Designing an antibody Fv against an archaeal MoaD family protein

The target was a MoaD family protein from Archaea, possibly a single domain of the full protein.

Target sequence: MRVKVQLFATLRRFGKEFEVEGNSLEEILKKLAERLGEEFYREIFDENGKIRSDRIITVDGRNIKDERPKLKEGSVIAIFPPIAGG

The site included a largely hydrophobic strand surface formed by Phe8, Ile56, Val76, Ala78 and Phe80, and the tail running from Pro81 to Gly86. Polar side chains came from Gln6, Thr10, Arg12, Asp54, Lys65 and Asp66, among others.

Starting Fv: VH: QVQLVQSGAEVKKPGSSVKVSCKASGGTFSNFAISWVRQAPGQGLEWMGGINLIVGYTNYAQKFQGRVTITADESTSTAYMELSSLRSEDTAVYYCARTSMYVDIERSTYSIFFDIWGQGTTVTVSS VL: QSALTQPASVSASPGQSITISCTGTSSDLFDDLGVSWYQQHPGKAPKLLIFDSDKLASGVSHRFSGSKSGNTASLTISGLQAEDEADYYCSSLDENDRLVFGTGTKVTVL

Co-folded model of the target and the binder:
Amino acid sequence: MRVKVQLFATLRRFGKEFEVEGNSLEEILKKLAERLGEEFYREIFDENGKIRSDRIITVDGRNIKDERPKLKEGSVIAIFPPIAGG
Amino acid sequence: QVQLVQSGAEVKKPGSSVKVSCKASGGTFSNFAISWVRQAPGQGLEWMGGINLIVGYTNYAQKFQGRVTITADESTSTAYMELSSLRSEDTAVYYCARTSMYVDIERSTYSIFFDIWGQGTTVTVSS
Amino acid sequence: QSALTQPASVSASPGQSITISCTGTSSDLFDDLGVSWYQQHPGKAPKLLIFDSDKLASGVSHRFSGSKSGNTASLTISGLQAEDEADYYCSSLDENDRLVFGTGTKVTVL
């Protein structure tokens, strides 16, 4: 699947938008981290290689914490740093 | 319709602490985000911090870091703000507000805003 | 953390239009951020007017409108009425992903 990853807030220091090919959210974000470097990786992944639970991440406008993400060809993933809003 | 109802007015001495509650009513939040905003007499609005239970995150304004603690109890749909080491300049009305996010995918923009406000809690710090 | 800058006061006669500015510290950080606007009458909690820079909150009069260009957001009140006399605040995020309010603008209806 080819998807779009949009970065927001202070994450935009790494760029605004990327096309990435992958079959899962984790695979897509790991591929993106290989392109953007270790500072980006640490923003997204914890010490155990898991996506940090305090990031706001949506797939096609739906927060991944509300329901299981369903990636499709052309899906849009939006990522925010930790923000006290919801 | 959701409403935010805050605890009553308080009078405190310098050096003490205050804990203000903010209960959601007229609905039940399974997950919610709440900010605390204060306003000293004749002054503007000042964001103190917030808690986002959707992602398990709490953050504070730099000015209040170390003096403010924001917590929530999901079972009672109640958020709390505790401010320690009170001074006379902490005399203010303290508001809680529901914090919401809007994302515009086409414009690649987002907005974080306060769509529901509590009635405010007056805290007076005097010796 | 930096405050958003607003004029301290604006005044006009009934029926006129006014515009309140809200200026951030960096246009690069402000590019992807929507600004929200709030009205506050004396002794009352603030009320949301505008979110995402130009979107009207539910139940708010279409006399209120918002825009954003570069490092500046604007709130416009057309057909000014006595009830519009209030304090107005903008809000957004600062460079550290913390919420911040503007300095506030007192609107006086002459």

Numbering is sequential along each chain and follows no antibody scheme. Binder residues carry the prefix VH or VL, and unprefixed residues belong to the target. All structures were computer models, and all effects on binding were predicted from them rather than measured. Each design was built on, and compared with, the best one so far, called the incumbent.

1. VH Val55Ile + VH Thr99Leu changed a valine that lay against Asp54, Ile56 and Lys65, and a threonine that touched Gly85 and shared a backbone hydrogen bond with Gly86. With both installed, the Fv was predicted to be a roughly equivalent binder, so the starting design remained the incumbent. The isoleucine exchanged Lys65 for Pro82, while the leucine kept Gly85 but lost the hydrogen bond. The extra hydrocarbon seemed to rearrange contacts without a net gain.

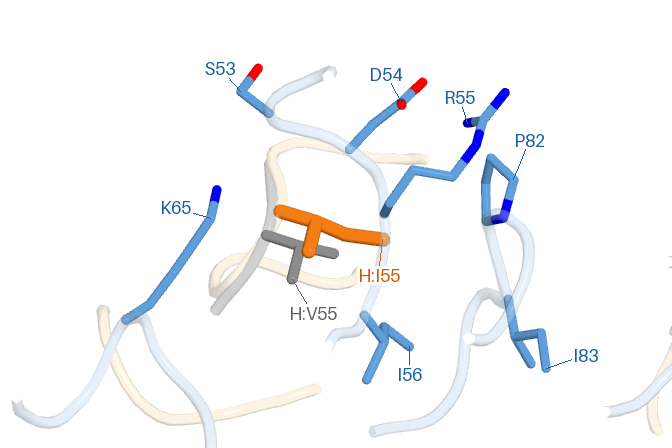
VH Val55Ile near Asp54, Ile56, Lys65 and Pro82, with the old side chain in gray, the new one in orange and target residues in blue. Here and below, any dashes link polar atoms that lie close in one sampled model; only those that persist from model to model count as bonds in the text.

2. VH Ile54Phe put an aromatic ring at a CDR-H2 position that had rested on Gly86. Once this variant was modelled, binding was expected to stay about level with the incumbent, and the substitution was dropped. The phenylalanine met Asn63, Lys65 and Asp66, with a backbone hydrogen bond to Lys65, and VH Thr99 replaced VH Asn52 in bonding to Gly85. The new contacts may only have offset those given up on the tail.

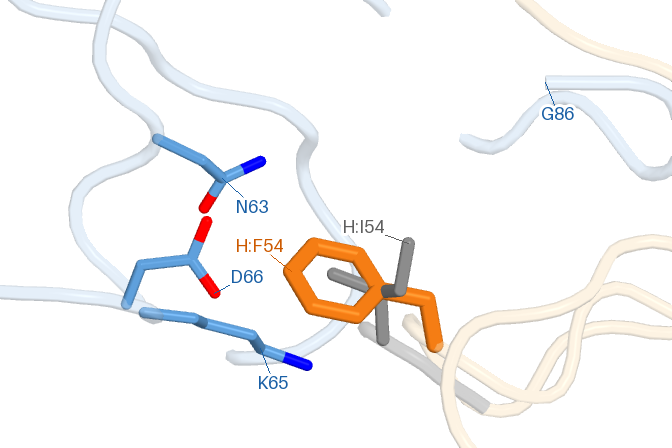
VH Ile54Phe with Asn63, Lys65, Asp66 and Gly86.

3. VH Tyr110Phe removed the hydroxyl from a CDR-H3 ring seated against Phe8, Ala9 and Phe80. Under this substitution, predicted binding was better, and the design became the incumbent. The phenylalanine retained those neighbors and added Ile83. A hydroxyl is costly to bury without a hydrogen-bond partner, so this nonpolar patch probably suited the plain ring better.

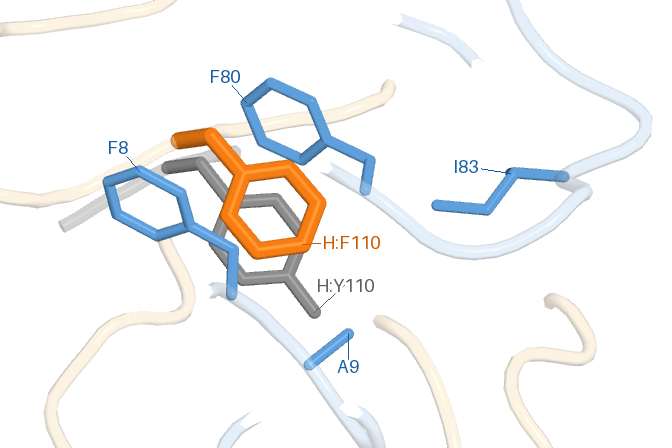
VH Tyr110Phe with Phe8, Ala9, Phe80 and Ile83.

4. VH Val55Lys + VL Asp32Trp replaced a valine touching Asp54 and Ile56, and an aspartate that contacted Phe8, bonded to the Ala9 backbone and formed a salt bridge with Arg12. The pair weakened predicted binding and was discarded. The lysine sat beside the like-charged Lys65, the tryptophan lay on Phe8, Ala9 and Arg12 without either polar interaction, and VH Asn52 lost its hold on the tail. Both charge repulsion and the missing bonds could have contributed.

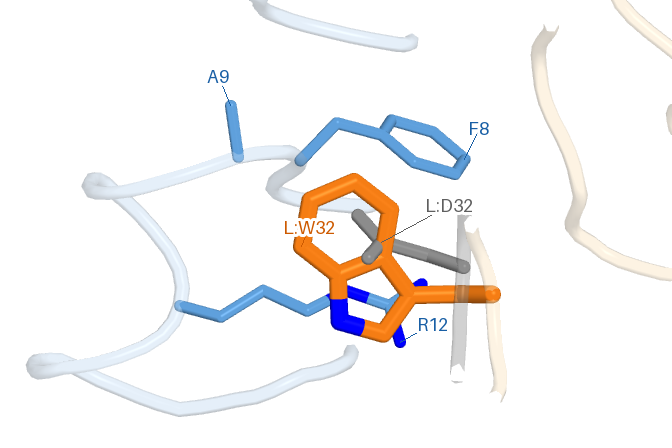
VL Asp32Trp with Phe8, Ala9 and Arg12.

5. VH Val55Ile + VL Asp32Tyr altered the same valine beside Asp54 and Ile56 and the same aspartate paired with Arg12. Predicted affinity showed no real departure from the incumbent, which was retained. The isoleucine added Pro82, and the tyrosine covered Phe8, Ala9 and Arg12 but gave up the salt bridge and hydrogen bond. Added packing, along with new bonds from VH Ile54 to Lys65 and VH Thr99 to Gly86, may have balanced that loss.

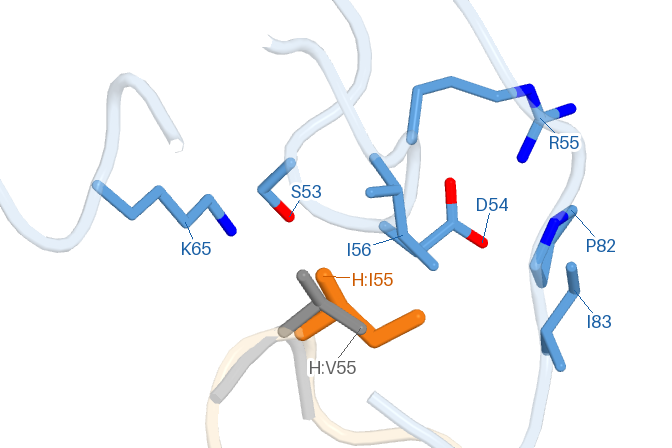
VH Val55Ile with Asp54, Ile56, Lys65 and Pro82.

6. VH Ala33Phe + VL Asp32Ile enlarged an alanine lying against Gly85 and removed the aspartate that engaged Phe8, Ala9 and Arg12. When assessed, the variant was predicted to bind far less strongly than the incumbent and was rejected. It could not be placed reliably on the target, so no contacts explained the result. A ring might have crowded the tail where a methyl group had fitted, but neither substitution was tested alone.

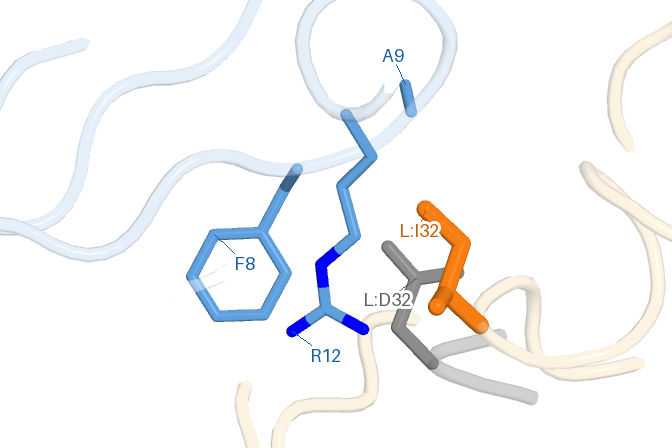
VL Asp32Ile with Phe8, Ala9 and Arg12.

7. VH Ile54Tyr + VL Asp32Phe put rings in place of an isoleucine touching Lys65 and Gly86 and the aspartate bonded to Ala9 and Arg12. With these installed, the Fv was a poorer binder in the model, and the incumbent stood. The tyrosine touched Asn63 and formed hydrogen bonds with Lys65 and Asp66, whereas the phenylalanine touched only Arg12. Since a ring at VH 54 had been tolerated in design 2, the losses at VL 32 were the likelier cause, though this was not isolated.

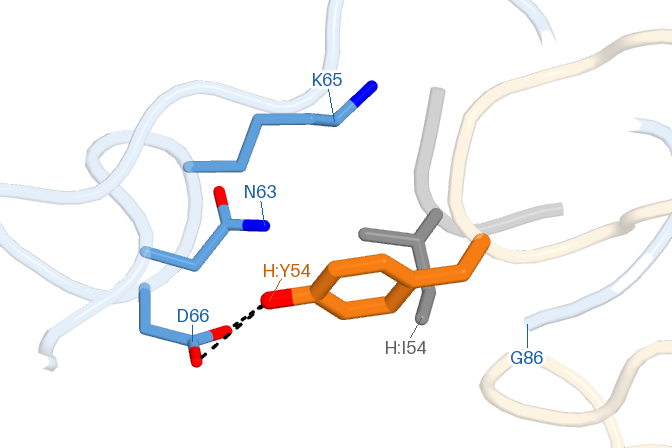
VH Ile54Tyr with Asn63, Lys65, Asp66 and Gly86.

8. VH Gly56Asp + VL Asp32Gln changed a glycine with no lasting target contact and the aspartate beside Phe8, Ala9 and Arg12. Once both were in place, binding was expected to increase, and both entered the incumbent. The glutamine lost the salt bridge but kept the packing and the Ala9 backbone bond, which the aromatic replacements had lacked. VH Asp56 made no consistent contact, while elsewhere VH Ile105 gained a backbone bond to Gln6 and VL Asp97 lost a bond to Thr10. The salt bridge appeared dispensable, but the contacts did not reveal which substitution helped.

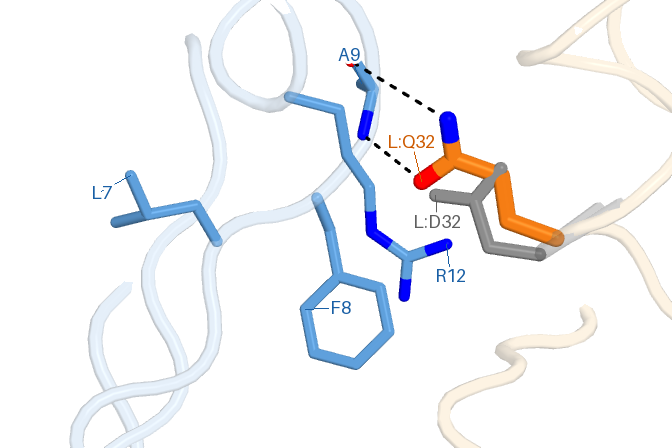
VL Asp32Gln with Leu7, Phe8, Ala9 and Arg12.

9. VH Val55Ile + VL Leu33Arg replaced the valine next to Asp54 and Ile56 and a leucine that had no regular partner on the target. Under this pair, computed binding was better, and both were carried forward. The isoleucine again reached Pro82, the arginine only grazed Ala9 and Thr10, and VH Ser108 switched its hydrogen bond from Gln6 to Arg12. Because designs 1 and 5 had included the isoleucine without a gain, the arginine or the changed background may have mattered.

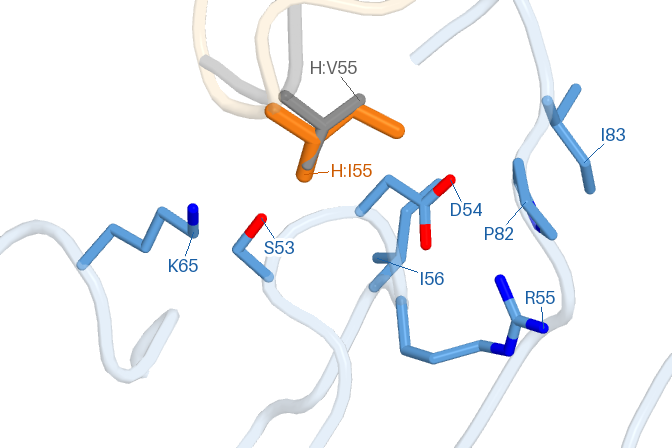
VH Val55Ile with Asp54, Ile56, Lys65 and Pro82.

10. VH Ile112Ala shortened a CDR-H3 side chain that pressed against Ile83 and Gly85. The substitution greatly weakened predicted binding and was not kept. The alanine no longer reached the target consistently, and a new backbone bond between VH Thr99 and Gly86 did not compensate. As a lone substitution, it strongly suggested that the tail needed hydrophobic support here.

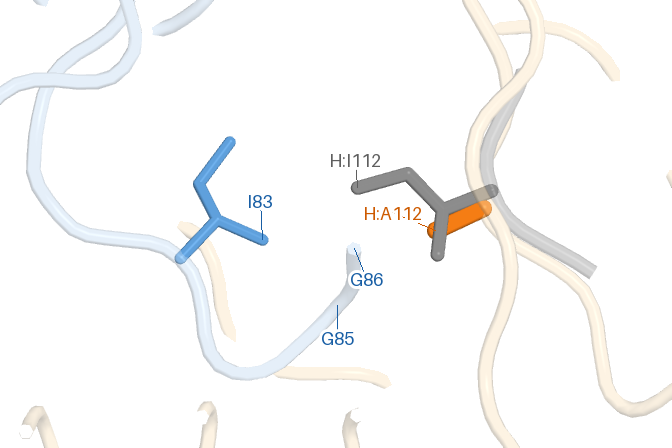
VH Ile112Ala with Ile83, Gly85 and Gly86.

11. VH Met101Leu + VH Val103Leu changed a methionine touching Ile56, Phe80 and Gly86 and a valine touching Phe8 and Phe80. Predicted affinity improved, making this design the incumbent. VH Leu101 kept Phe80 and Gly86 but left Ile56, VH Leu103 lay on Phe8 and Ala78, and VH Ile55 picked up Lys65. The leucines probably matched the shape of the hydrophobic strand surface better, although their separate contributions were unknown.

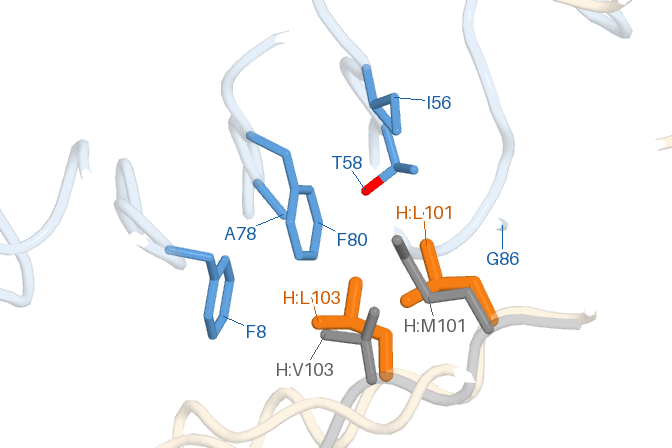
VH Met101Leu + VH Val103Leu with Phe8, Ile56, Ala78, Phe80 and Gly86.

12. VH Asn52Leu + VL Leu93Val replaced an asparagine that touched Ala84 and bonded to the backbone of Ile83 and Gly85, and a leucine resting on Ile83. This variant was predicted to bind much less strongly than the incumbent and was set aside. VH Leu52 contacted Ile56, Ala84 and Gly86, but its side chain could not form hydrogen bonds, and VL Val93 fell out of regular contact. Either change could have loosened the grip on the tail.

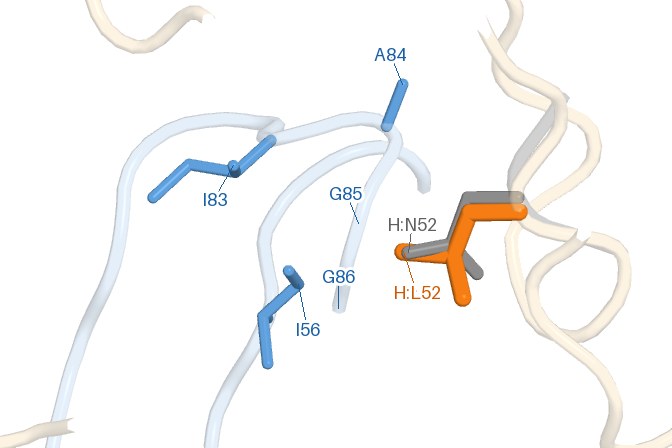
VH Asn52Leu with Ile56, Ile83, Ala84, Gly85 and Gly86.

13. VH Phe110Tyr returned the hydroxyl to the ring lying against Phe8, Ala9 and Phe80. With tyrosine installed, the Fv was predicted to be an inferior binder, so phenylalanine stayed. The ring kept the same neighbors, and its hydroxyl found no partner on the target. Together with design 3, this pointed to a cost of placing a polar group in this patch.

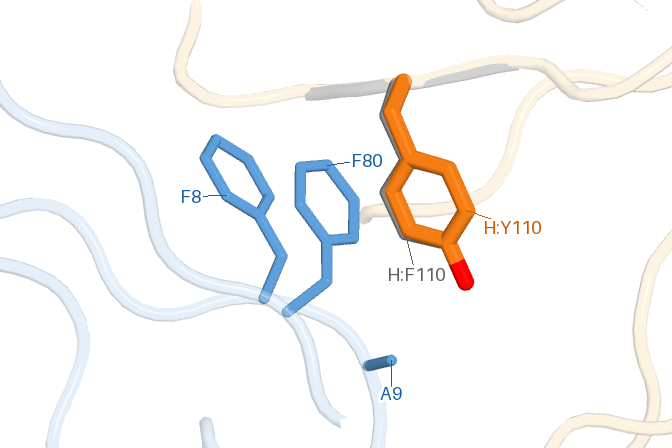
VH Phe110Tyr with Phe8, Ala9 and Phe80.

14. VH Ile112Val trimmed one carbon from the side chain against Ile83 and Gly85. Once it was made, binding was expected to remain about level, and the incumbent kept its isoleucine. The valine only brushed those residues. Unlike alanine, it apparently preserved enough branched bulk to support the tail.

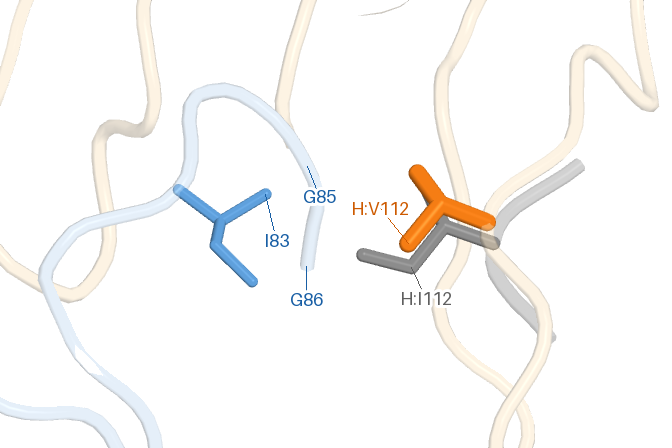
VH Ile112Val with Ile83, Gly85 and Gly86.

15. VH Asn31Arg + VH Ile55Pro changed an asparagine hydrogen-bonded to Asp66 and an isoleucine touching Asp54, Ile56, Lys65 and Pro82. Under these substitutions, modelled binding was worse, and neither was adopted. The arginine formed a salt bridge with Asp66, but the proline lost Ile56 and Pro82, and VH Ala33 and VH Thr99 lost contacts with Gly86. Reduced packing or proline's backbone constraint may have outweighed the new charge pair.

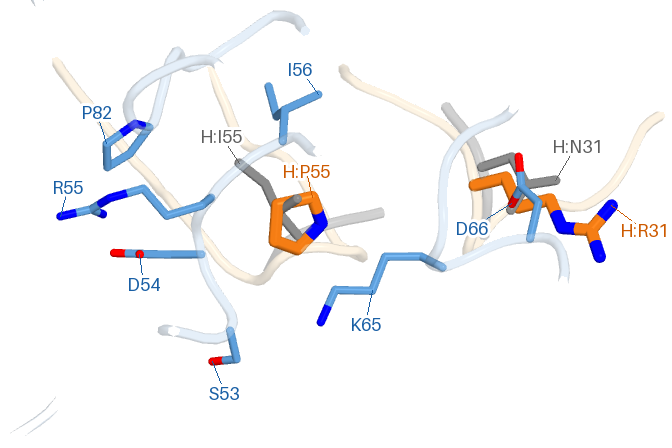
VH Asn31Arg + VH Ile55Pro with Asp54, Ile56, Lys65, Asp66 and Pro82.

The best overall was design 11, carrying VH Val55Ile + VH Gly56Asp + VH Met101Leu + VH Val103Leu + VH Tyr110Phe + VL Asp32Gln + VL Leu33Arg. It was predicted to bind far better than the starting Fv, and its interface was modelled with confidence.

Final Fv: VH: QVQLVQSGAEVKKPGSSVKVSCKASGGTFSNFAISWVRQAPGQGLEWMGGINLIIDYTNYAQKFQGRVTITADESTSTAYMELSSLRSEDTAVYYCARTSLYLDIERSTFSIFFDIWGQGTTVTVSS VL: QSALTQPASVSASPGQSITISCTGTSSDLFDQRGVSWYQQHPGKAPKLLIFDSDKLASGVSHRFSGSKSGNTASLTISGLQAEDEADYYCSSLDENDRLVFGTGTKVTVL

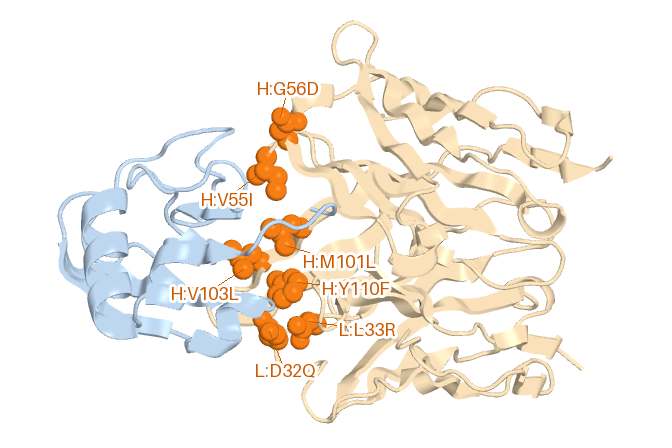
The final complex, with the target in pale blue, the binder in pale orange and side chains that differ from the start as orange spheres.

Overall, the predictions favored a binder that covered the strand surface with nonpolar CDR-H3 side chains. The clearest preference was for phenylalanine over tyrosine at VH 110, against Phe8 and Phe80, and leucines at VH 101 and VH 103 were favored as a pair. Along the tail, they favored isoleucine or valine at VH 112. Combined substitutions also supported keeping a small residue at VH 33, a backbone-bonding asparagine at VH 52 and leucine at VL 93.

The best model also used isoleucine at VH 55 to reach Ile56 and Pro82, and glutamine at VL 32 to bond with the Ala9 backbone, though neither was tested alone. The predictions argued most directly against alanine at VH 112 and a hydroxyl at VH 110. With less certainty, they disfavored lysine or proline at VH 55, and no design with an aromatic or aliphatic residue at VL 32 brought a predicted gain.